The target is a bacterial cyclophilin-like domain-containing protein.

Target sequence: MKIQIKAKDAVLTATLSDSEAACDFASLLPLPLTMNDLFRREKYAHLPRAISEGGKRTHTYEVGDIAYWPPGPDVAIFYRHDGQRIPQPGIVVLGRIDSGVDVFDVPGSTSVTIALISGAQGRR

Starting minibinder sequence: MEEAVAYVEANYHKVDPEDHPFAEQVRDTYRELVAAGNNLTEEHRVKIVSVDKGLERLIYQIKSQ

Modelled complex:
Amino acid sequence: MKIQIKAKDAVLTATLSDSEAACDFASLLPLPLTMNDLFRREKYAHLPRAISEGGKRTHTYEVGDIAYWPPGPDVAIFYRHDGQRIPQPGIVVLGRIDSGVDVFDVPGSTSVTIALISGAQGRR
Amino acid sequence: MEEAVAYVEANYHKVDPEDHPFAEQVRDTYRELVAAGNNLTEEHRVKIVSVDKGLERLIYQIKSQ
């Protein structure tokens, strides 16, 4: 499943996992979000509701990963790796940006709109 | 924020040892902001948001024990 992320003057694509969490995240789209920065490692934003935690739970990430932080509930986009693990309870992986994630390597908040790519139908 | 920092410090033994580097980053950044006092730059203001979120993550972990 492919999604679009419009960030300032850039439009990125990402590929979502086929997990329950990723499907539930997709059911919230389209989402306009103002994403805050955490220690120049990730952008995150509060989701309008908790979503399924059915998926890969991990304390590690790669640059480009899109993940769910259940305690927020937040979505996060990791754009720089600082060598640290994600603290308990960890994150649930939702997907990964295909390319161009470095547009998020800016200080402060970033406004985005996340949407399904046209033609994606019958999703769970 | 000062109360949240004190709470985390008082309950540091409840923070997973593997998460101590994250907790130290939060503490060290907080101390940088305190040292800046009234001379906060825009970079410092962005760091306030990070410290606040980091404290939230640590407190969640502590209270989940």

Nothing here is measured in a lab: structures and outcomes alike are computed predictions.

## Mutant 1

Problem: In the binder's third helix, K53 lies against target L38 and Y44 and forms a salt bridge with target D74, while Q61 touches target Q88. What follows from K to Q at position 53 with Q to E at position 61?

Solution: Predicted binding is about the same, so the starting design remains the current lead. Both positions keep their packing, but the salt bridge disappears. It may be dispensable, or the second substitution may compensate.

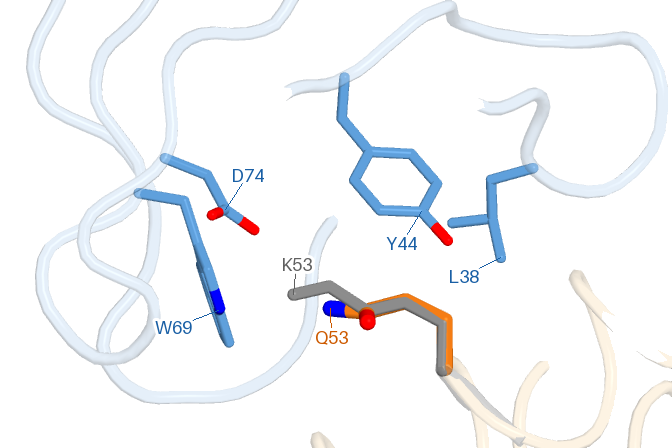
K to Q at position 53 near target L38, Y44 and D74, with the old side chain gray, the new one orange and target residues blue. These views use one predicted model apiece and draw its polar contacts as dashes; the text counts only contacts that most of the models share.

## Mutant 2

Problem: Binder V46, also in helix 3, rests on target G108. How does V to H at position 46 fare?

Solution: The modelled interface improves, and this mutant becomes the current lead. Histidine touches target P107 as well as G108, so its flat ring probably covers more of this loop.

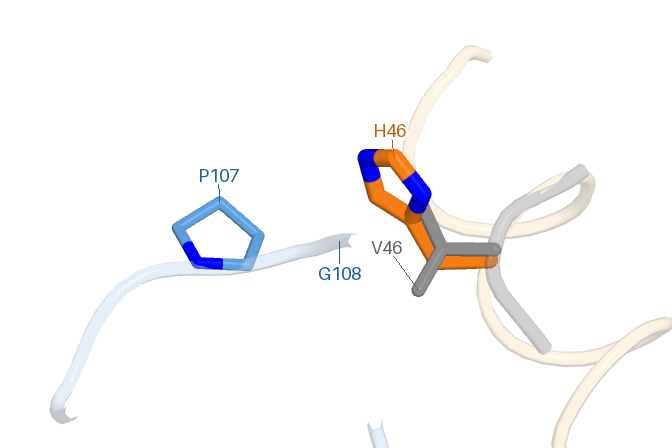
V to H at position 46, beside target P107 and G108.

## Mutant 3

Problem: In helix 3, binder Y60 contacts target P71 and P89, and binder Q61 meets target Q88. What do Y to M at position 60 and Q to E at position 61 do together?

Solution: The mutant is predicted to bind worse and is dropped. M60 trades target P89 for W69, and E61 still touches Q88. Binder K53 and E56 also reach W69, and binder D16 swings from Q88 to target R85. Binder D16 and D19 both lose hydrogen bonds to Q88, which may outweigh the gains.

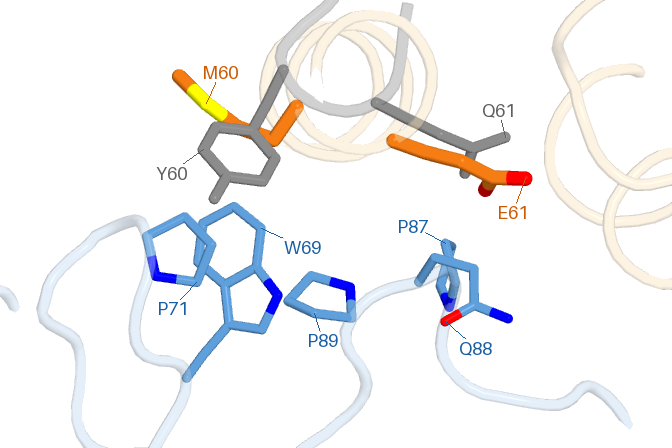
Y to M at position 60 and Q to E at position 61, with target W69, P71, Q88 and P89.

## Mutant 4

Problem: Binder D16 sits in a loop, touching and hydrogen bonding to target Q88. What is the effect of D to E at position 16?

Solution: Binding is predicted to be weaker, and the current lead stands. E16 only grazes Q88, and binder D19 loses its hydrogen bond to that residue's backbone. In this setting, the longer side chain seems to find no compensating contact.

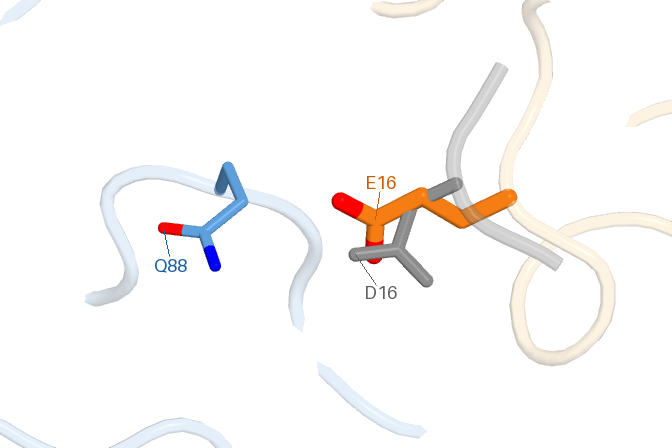
D to E at position 16, near target Q88.

## Mutant 5

Problem: In helix 2, binder F22 nestles against target F39 and P87, and its backbone hydrogen bonds to target Q84. How does F to Y at position 22 compare?

Solution: By the model, this mutant is less likely to bind, so F22 stays. Tyrosine keeps the P87 and Q84 contacts but loses F39. Its hydroxyl may push the ring off that hydrophobic partner.

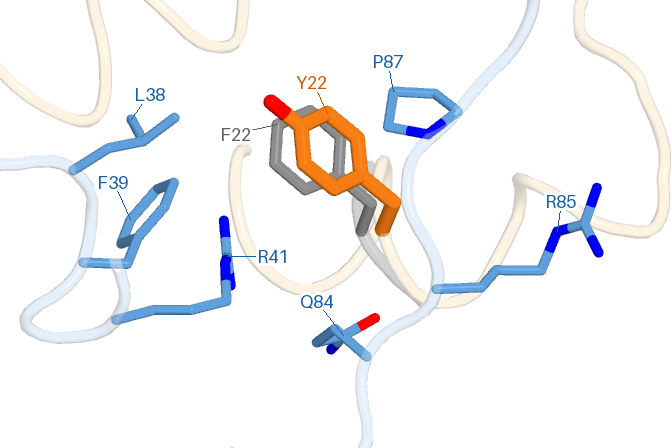
F to Y at position 22, among target F39, Q84 and P87.

## Mutant 6

Problem: Binder D16 bonds to target Q88, and binder K53 pairs with target D74 while touching L38 and Y44. What results from D to E at position 16 with K to M at position 53?

Solution: The modelled interface deteriorates, and neither substitution is kept. E16 bonds to Q88 and forms a salt bridge with target R85. M53 retains the packing but cannot pair with D74. Binder E18 also loses its bridge to R85, and binder D19 its bond to Q88. These losses may add up, though neither substitution can be blamed alone.

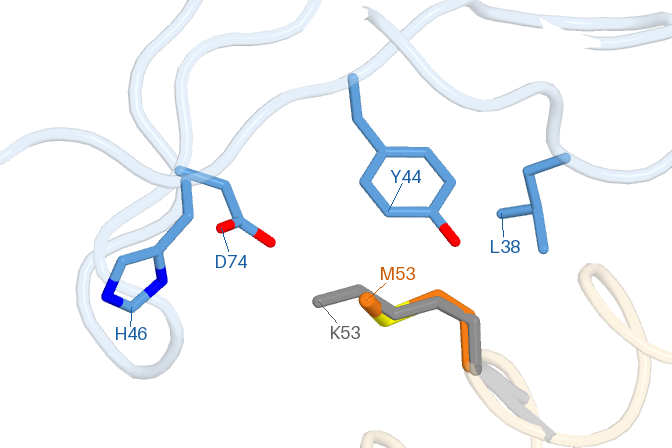
K to M at position 53, with target L38, Y44 and D74.

## Mutant 7

Problem: Binder E18, in helix 2, lies along target R85 and forms a salt bridge with it. What does E to K at position 18 do?

Solution: Predicted binding hardly changes, and the current lead is retained. Lysine still lies along R85 despite the charge reversal, suggesting that this salt bridge contributes little.

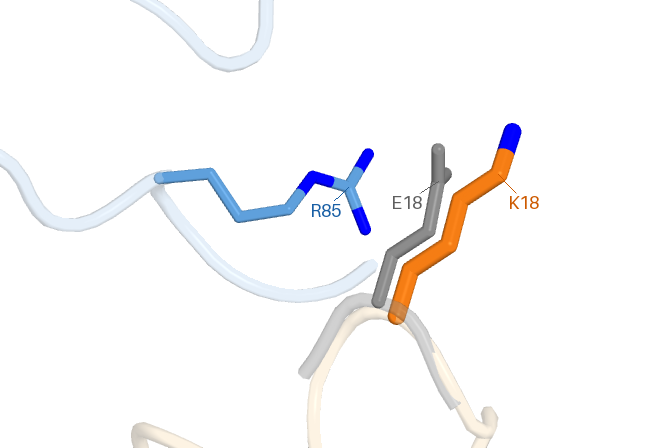
E to K at position 18, beside target R85.

## Mutant 8

Problem: Binder D16 and Q61 both touch target Q88, D16 with a hydrogen bond. What comes of D to E at position 16 with Q to E at position 61?

Solution: The pair is predicted to bind more tightly and becomes the current lead. E16 holds Q88 and forms a salt bridge with target R85. E61 adds contact with target P87 and a hydrogen bond to Q88's backbone. Binder K53 and E56 reach target W69, while binder E18 loses its salt bridge and D19 its bond to Q88. Since E16 alone was unfavorable and E61 brought no gain in earlier pairings, the two probably cooperate around this target loop.

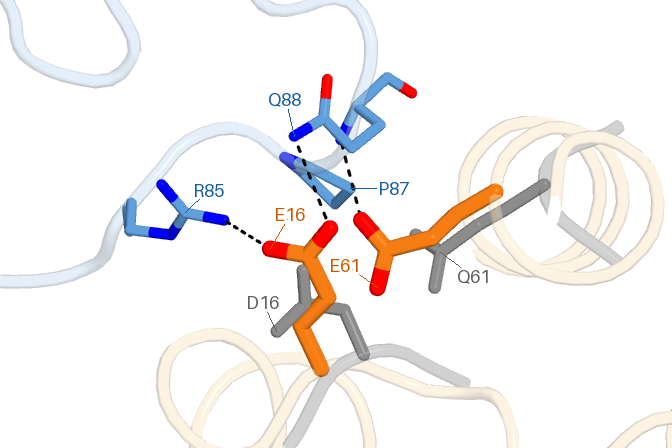
Q to E at position 61 and D to E at position 16, around target R85, P87 and Q88.

## Mutant 9

Problem: Binder H46 covers target P107 and G108. What happens with H to L at position 46?

Solution: The model makes binding less likely, so H46 stays. Leucine touches the same residues, leaving the drop unexplained by contacts. As valine also trails histidine, this spot may prefer a flat or polar side chain to an aliphatic one.

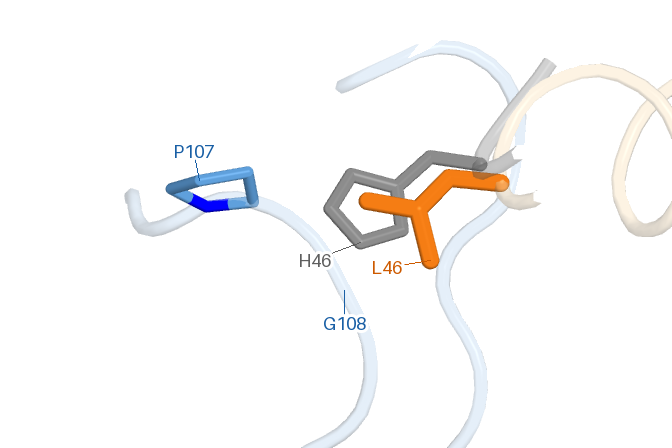
H to L at position 46, against target P107 and G108.

## Mutant 10

Problem: Binder Y60 rests on target P71 and P89. What does Y to M at position 60 do in the current lead?

Solution: This mutant is predicted to bind better and takes over as the current lead. Flexible methionine settles against target W69 and P71, plausibly a closer hydrophobic fit. Mutant 3 made the same contacts yet fared worse. It had D rather than E at binder position 16, so the benefit appears to depend on context.

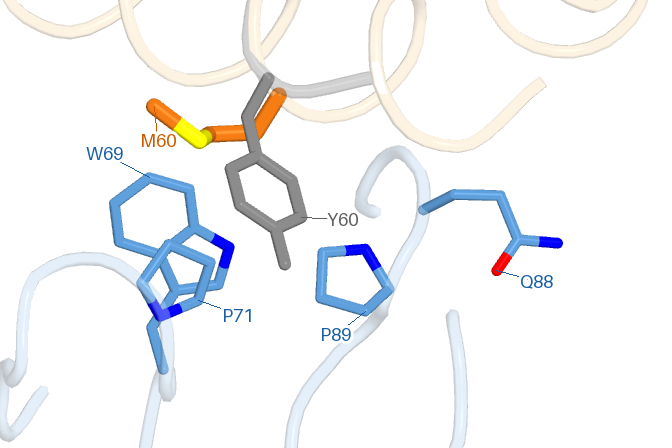
Y to M at position 60, with target W69, P71 and P89.

## Mutant 11

Problem: Binder I59 and K63, in helix 3, have no lasting contact with the target. How do I to V at position 59 and K to R at position 63 fare?

Solution: The modelled interface is essentially unchanged, and neither is adopted. The new residues also stay clear of the target, which probably explains why these conservative substitutions matter little.

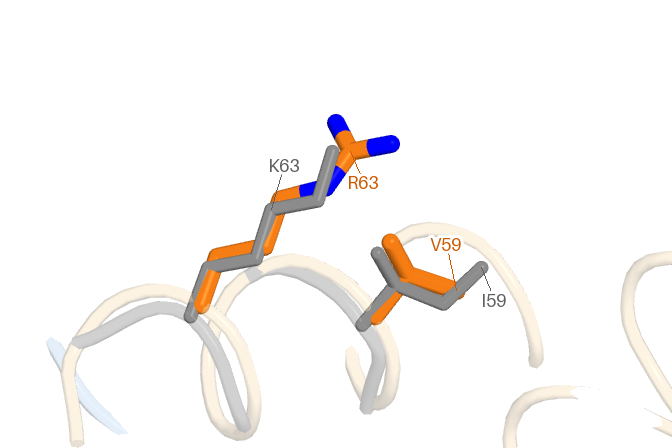
I to V at position 59 and K to R at position 63, with no target residue near enough to draw.

## Mutant 12

Problem: Binder E61 touches target P87 and Q88 and hydrogen bonds to the latter's backbone. What follows from E to M at position 61?

Solution: Predicted binding holds level, and E61 stays. Methionine loses the hydrogen bond but touches both residues, so reach may matter more here than charge.

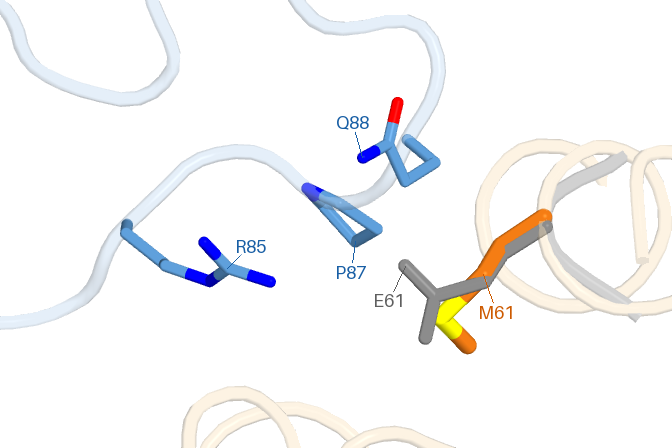
E to M at position 61, near target P87 and Q88.

## Mutant 13

Problem: Binder S50, in helix 3, hydrogen bonds to the backbone of target D37 and F39 and sits against L38 and F39. What is the effect of S to L at position 50?

Solution: The mutant is far less likely to bind, by the model, and is discarded. No reliable bound arrangement emerges. Leucine lacks serine's hydroxyl and is probably too bulky for so close an approach to the target backbone.

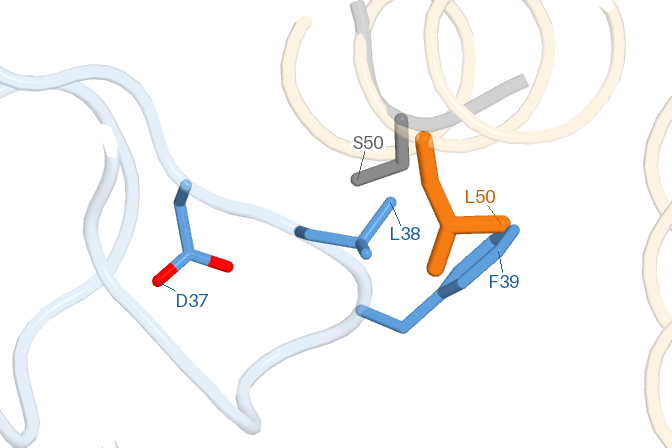
S to L at position 50, overlaid on the earlier pose beside target D37, L38 and F39.

## Mutant 14

Problem: In helix 2, binder P21 only brushes target Q84, while binder F22 contacts target F39, Q84 and P87. What do P to T at position 21 and F to W at position 22 do?

Solution: The modelled interface deteriorates sharply, so the current lead stands. T21 presses on Q84, and W22 adds target L38 and R41 to its partners. Broader contact is no guarantee of fit: tryptophan may crowd the site, or removing proline may alter the helix.

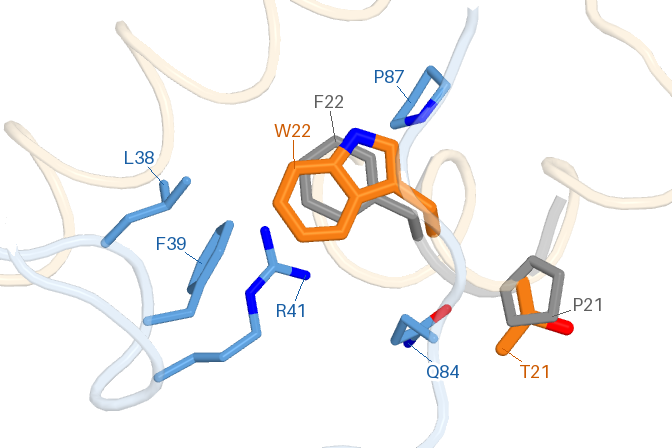
F to W at position 22 and P to T at position 21, with target L38, F39, R41, Q84 and P87.

## Mutant 15

Problem: Binder E61 spans target P87 and Q88, bonding to Q88's backbone. How does E to V at position 61 compare?

Solution: It is predicted to bind much more weakly and is set aside. Valine touches only Q88. Binder D19 regains its bond to Q88, but binder E16 loses its bridge to target R85, and binder K53 and E56 leave target W69. Since methionine is tolerated, valine's short, branched shape is a likelier cause than the missing charge.

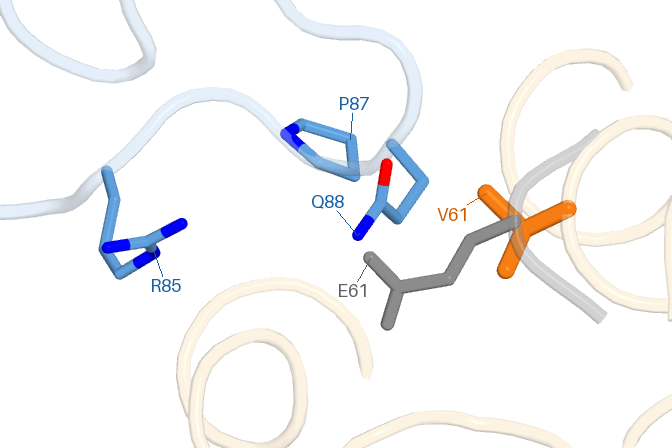
E to V at position 61, with target R85, P87 and Q88.

## Mutant 16

Problem: Binder F22 lies against target F39, Q84 and P87, and binder E56, in helix 3, touches target W69. What results from F to S at position 22 with E to Y at position 56?

Solution: Predicted binding is far worse, and neither substitution is kept. The model cannot place this binder with confidence. Losing the phenyl ring is a plausible cause, but tyrosine's share is unknown.

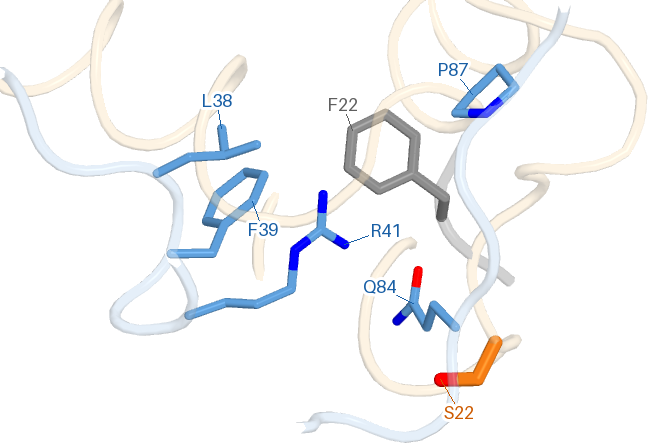
F to S at position 22, overlaid on the earlier pose near target F39, Q84 and P87.

## Mutant 17

Problem: Binder E18 now rests on target R85 without a salt bridge. What does E to M at position 18 do?

Solution: By the model, binding becomes far less likely, so E18 stays. Methionine makes no sustained target contact. Lysine was tolerated in an earlier lead, so this position may need a polar residue, though the lost contact hardly explains so large a drop.

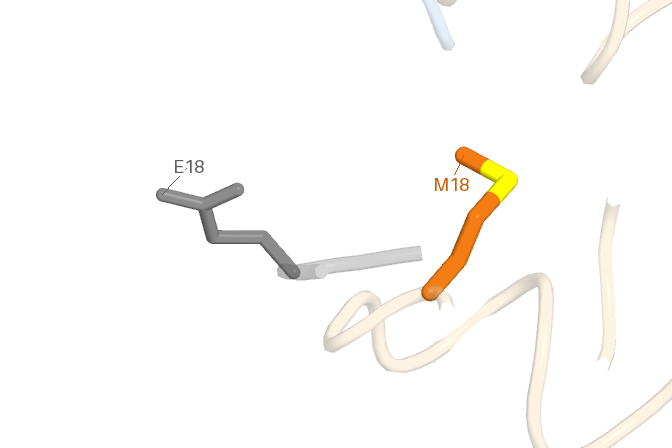
E to M at position 18, with the old binder overlaid on the new pose and no target residue near enough to draw.

## Mutant 18

Problem: In helix 2, binder D19 forms a salt bridge with target R85 and touches P87, while binder T29 rests on target F39. What comes of D to N at position 19 with T to D at position 29?

Solution: The mutant is predicted to bind much worse and is dropped. N19 only skims target R85, I86 and P87, and D29 scarcely meets F39. Binder E16 loses its bridge to R85, binder E56 nears the like-charged target D74, and binder R57 gains contact with target L38 and P87. Removing a charge beside R85 and adding one beside hydrophobic F39 could each hurt.

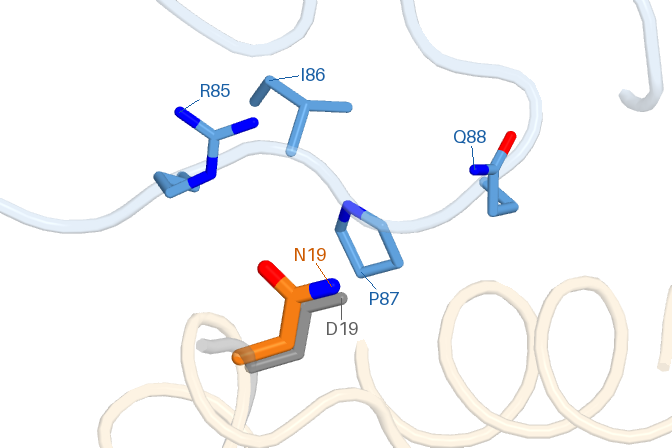
D to N at position 19, with target R85, I86 and P87.

## What the predictions favor

The best design is mutant 10, which carries E16, H46, M60 and E61. It is predicted to bind far better than the start, with a confidently modelled interface.

Final sequence: MEEAVAYVEANYHKVEPEDHPFAEQVRDTYRELVAAGNNLTEEHRHKIVSVDKGLERLIMEIKSQ

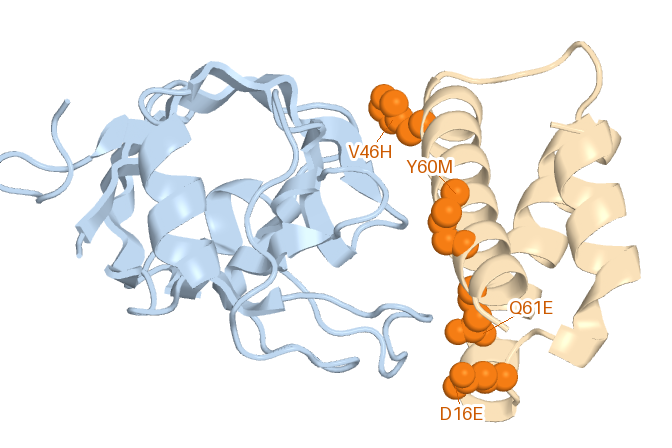
The final complex, with the target pale blue, the binder pale orange and side chains that differ from the start as orange spheres.

Around target F39, the predictions favor phenylalanine at binder position 22 and a small hydrogen-bonding serine at 50. Binder Q25, V26 and T29 also cover F39, though none is tested alone.

Along the target loop from R85 to Q88, they favor acidic residues at binder positions 16 and 19, a polar residue at 18, and a long side chain, E or M, at 61. E16 helps only in the company of E61. With both present, methionine at 60 suits target W69 and P71. Histidine at binder position 46 suits target P107 and G108.

The predictions argue against bulk at binder position 50, aliphatic residues at 46, valine at 61, methionine at 18 and replacing F22. They also warn against judging a substitution outside its context or by added contacts alone.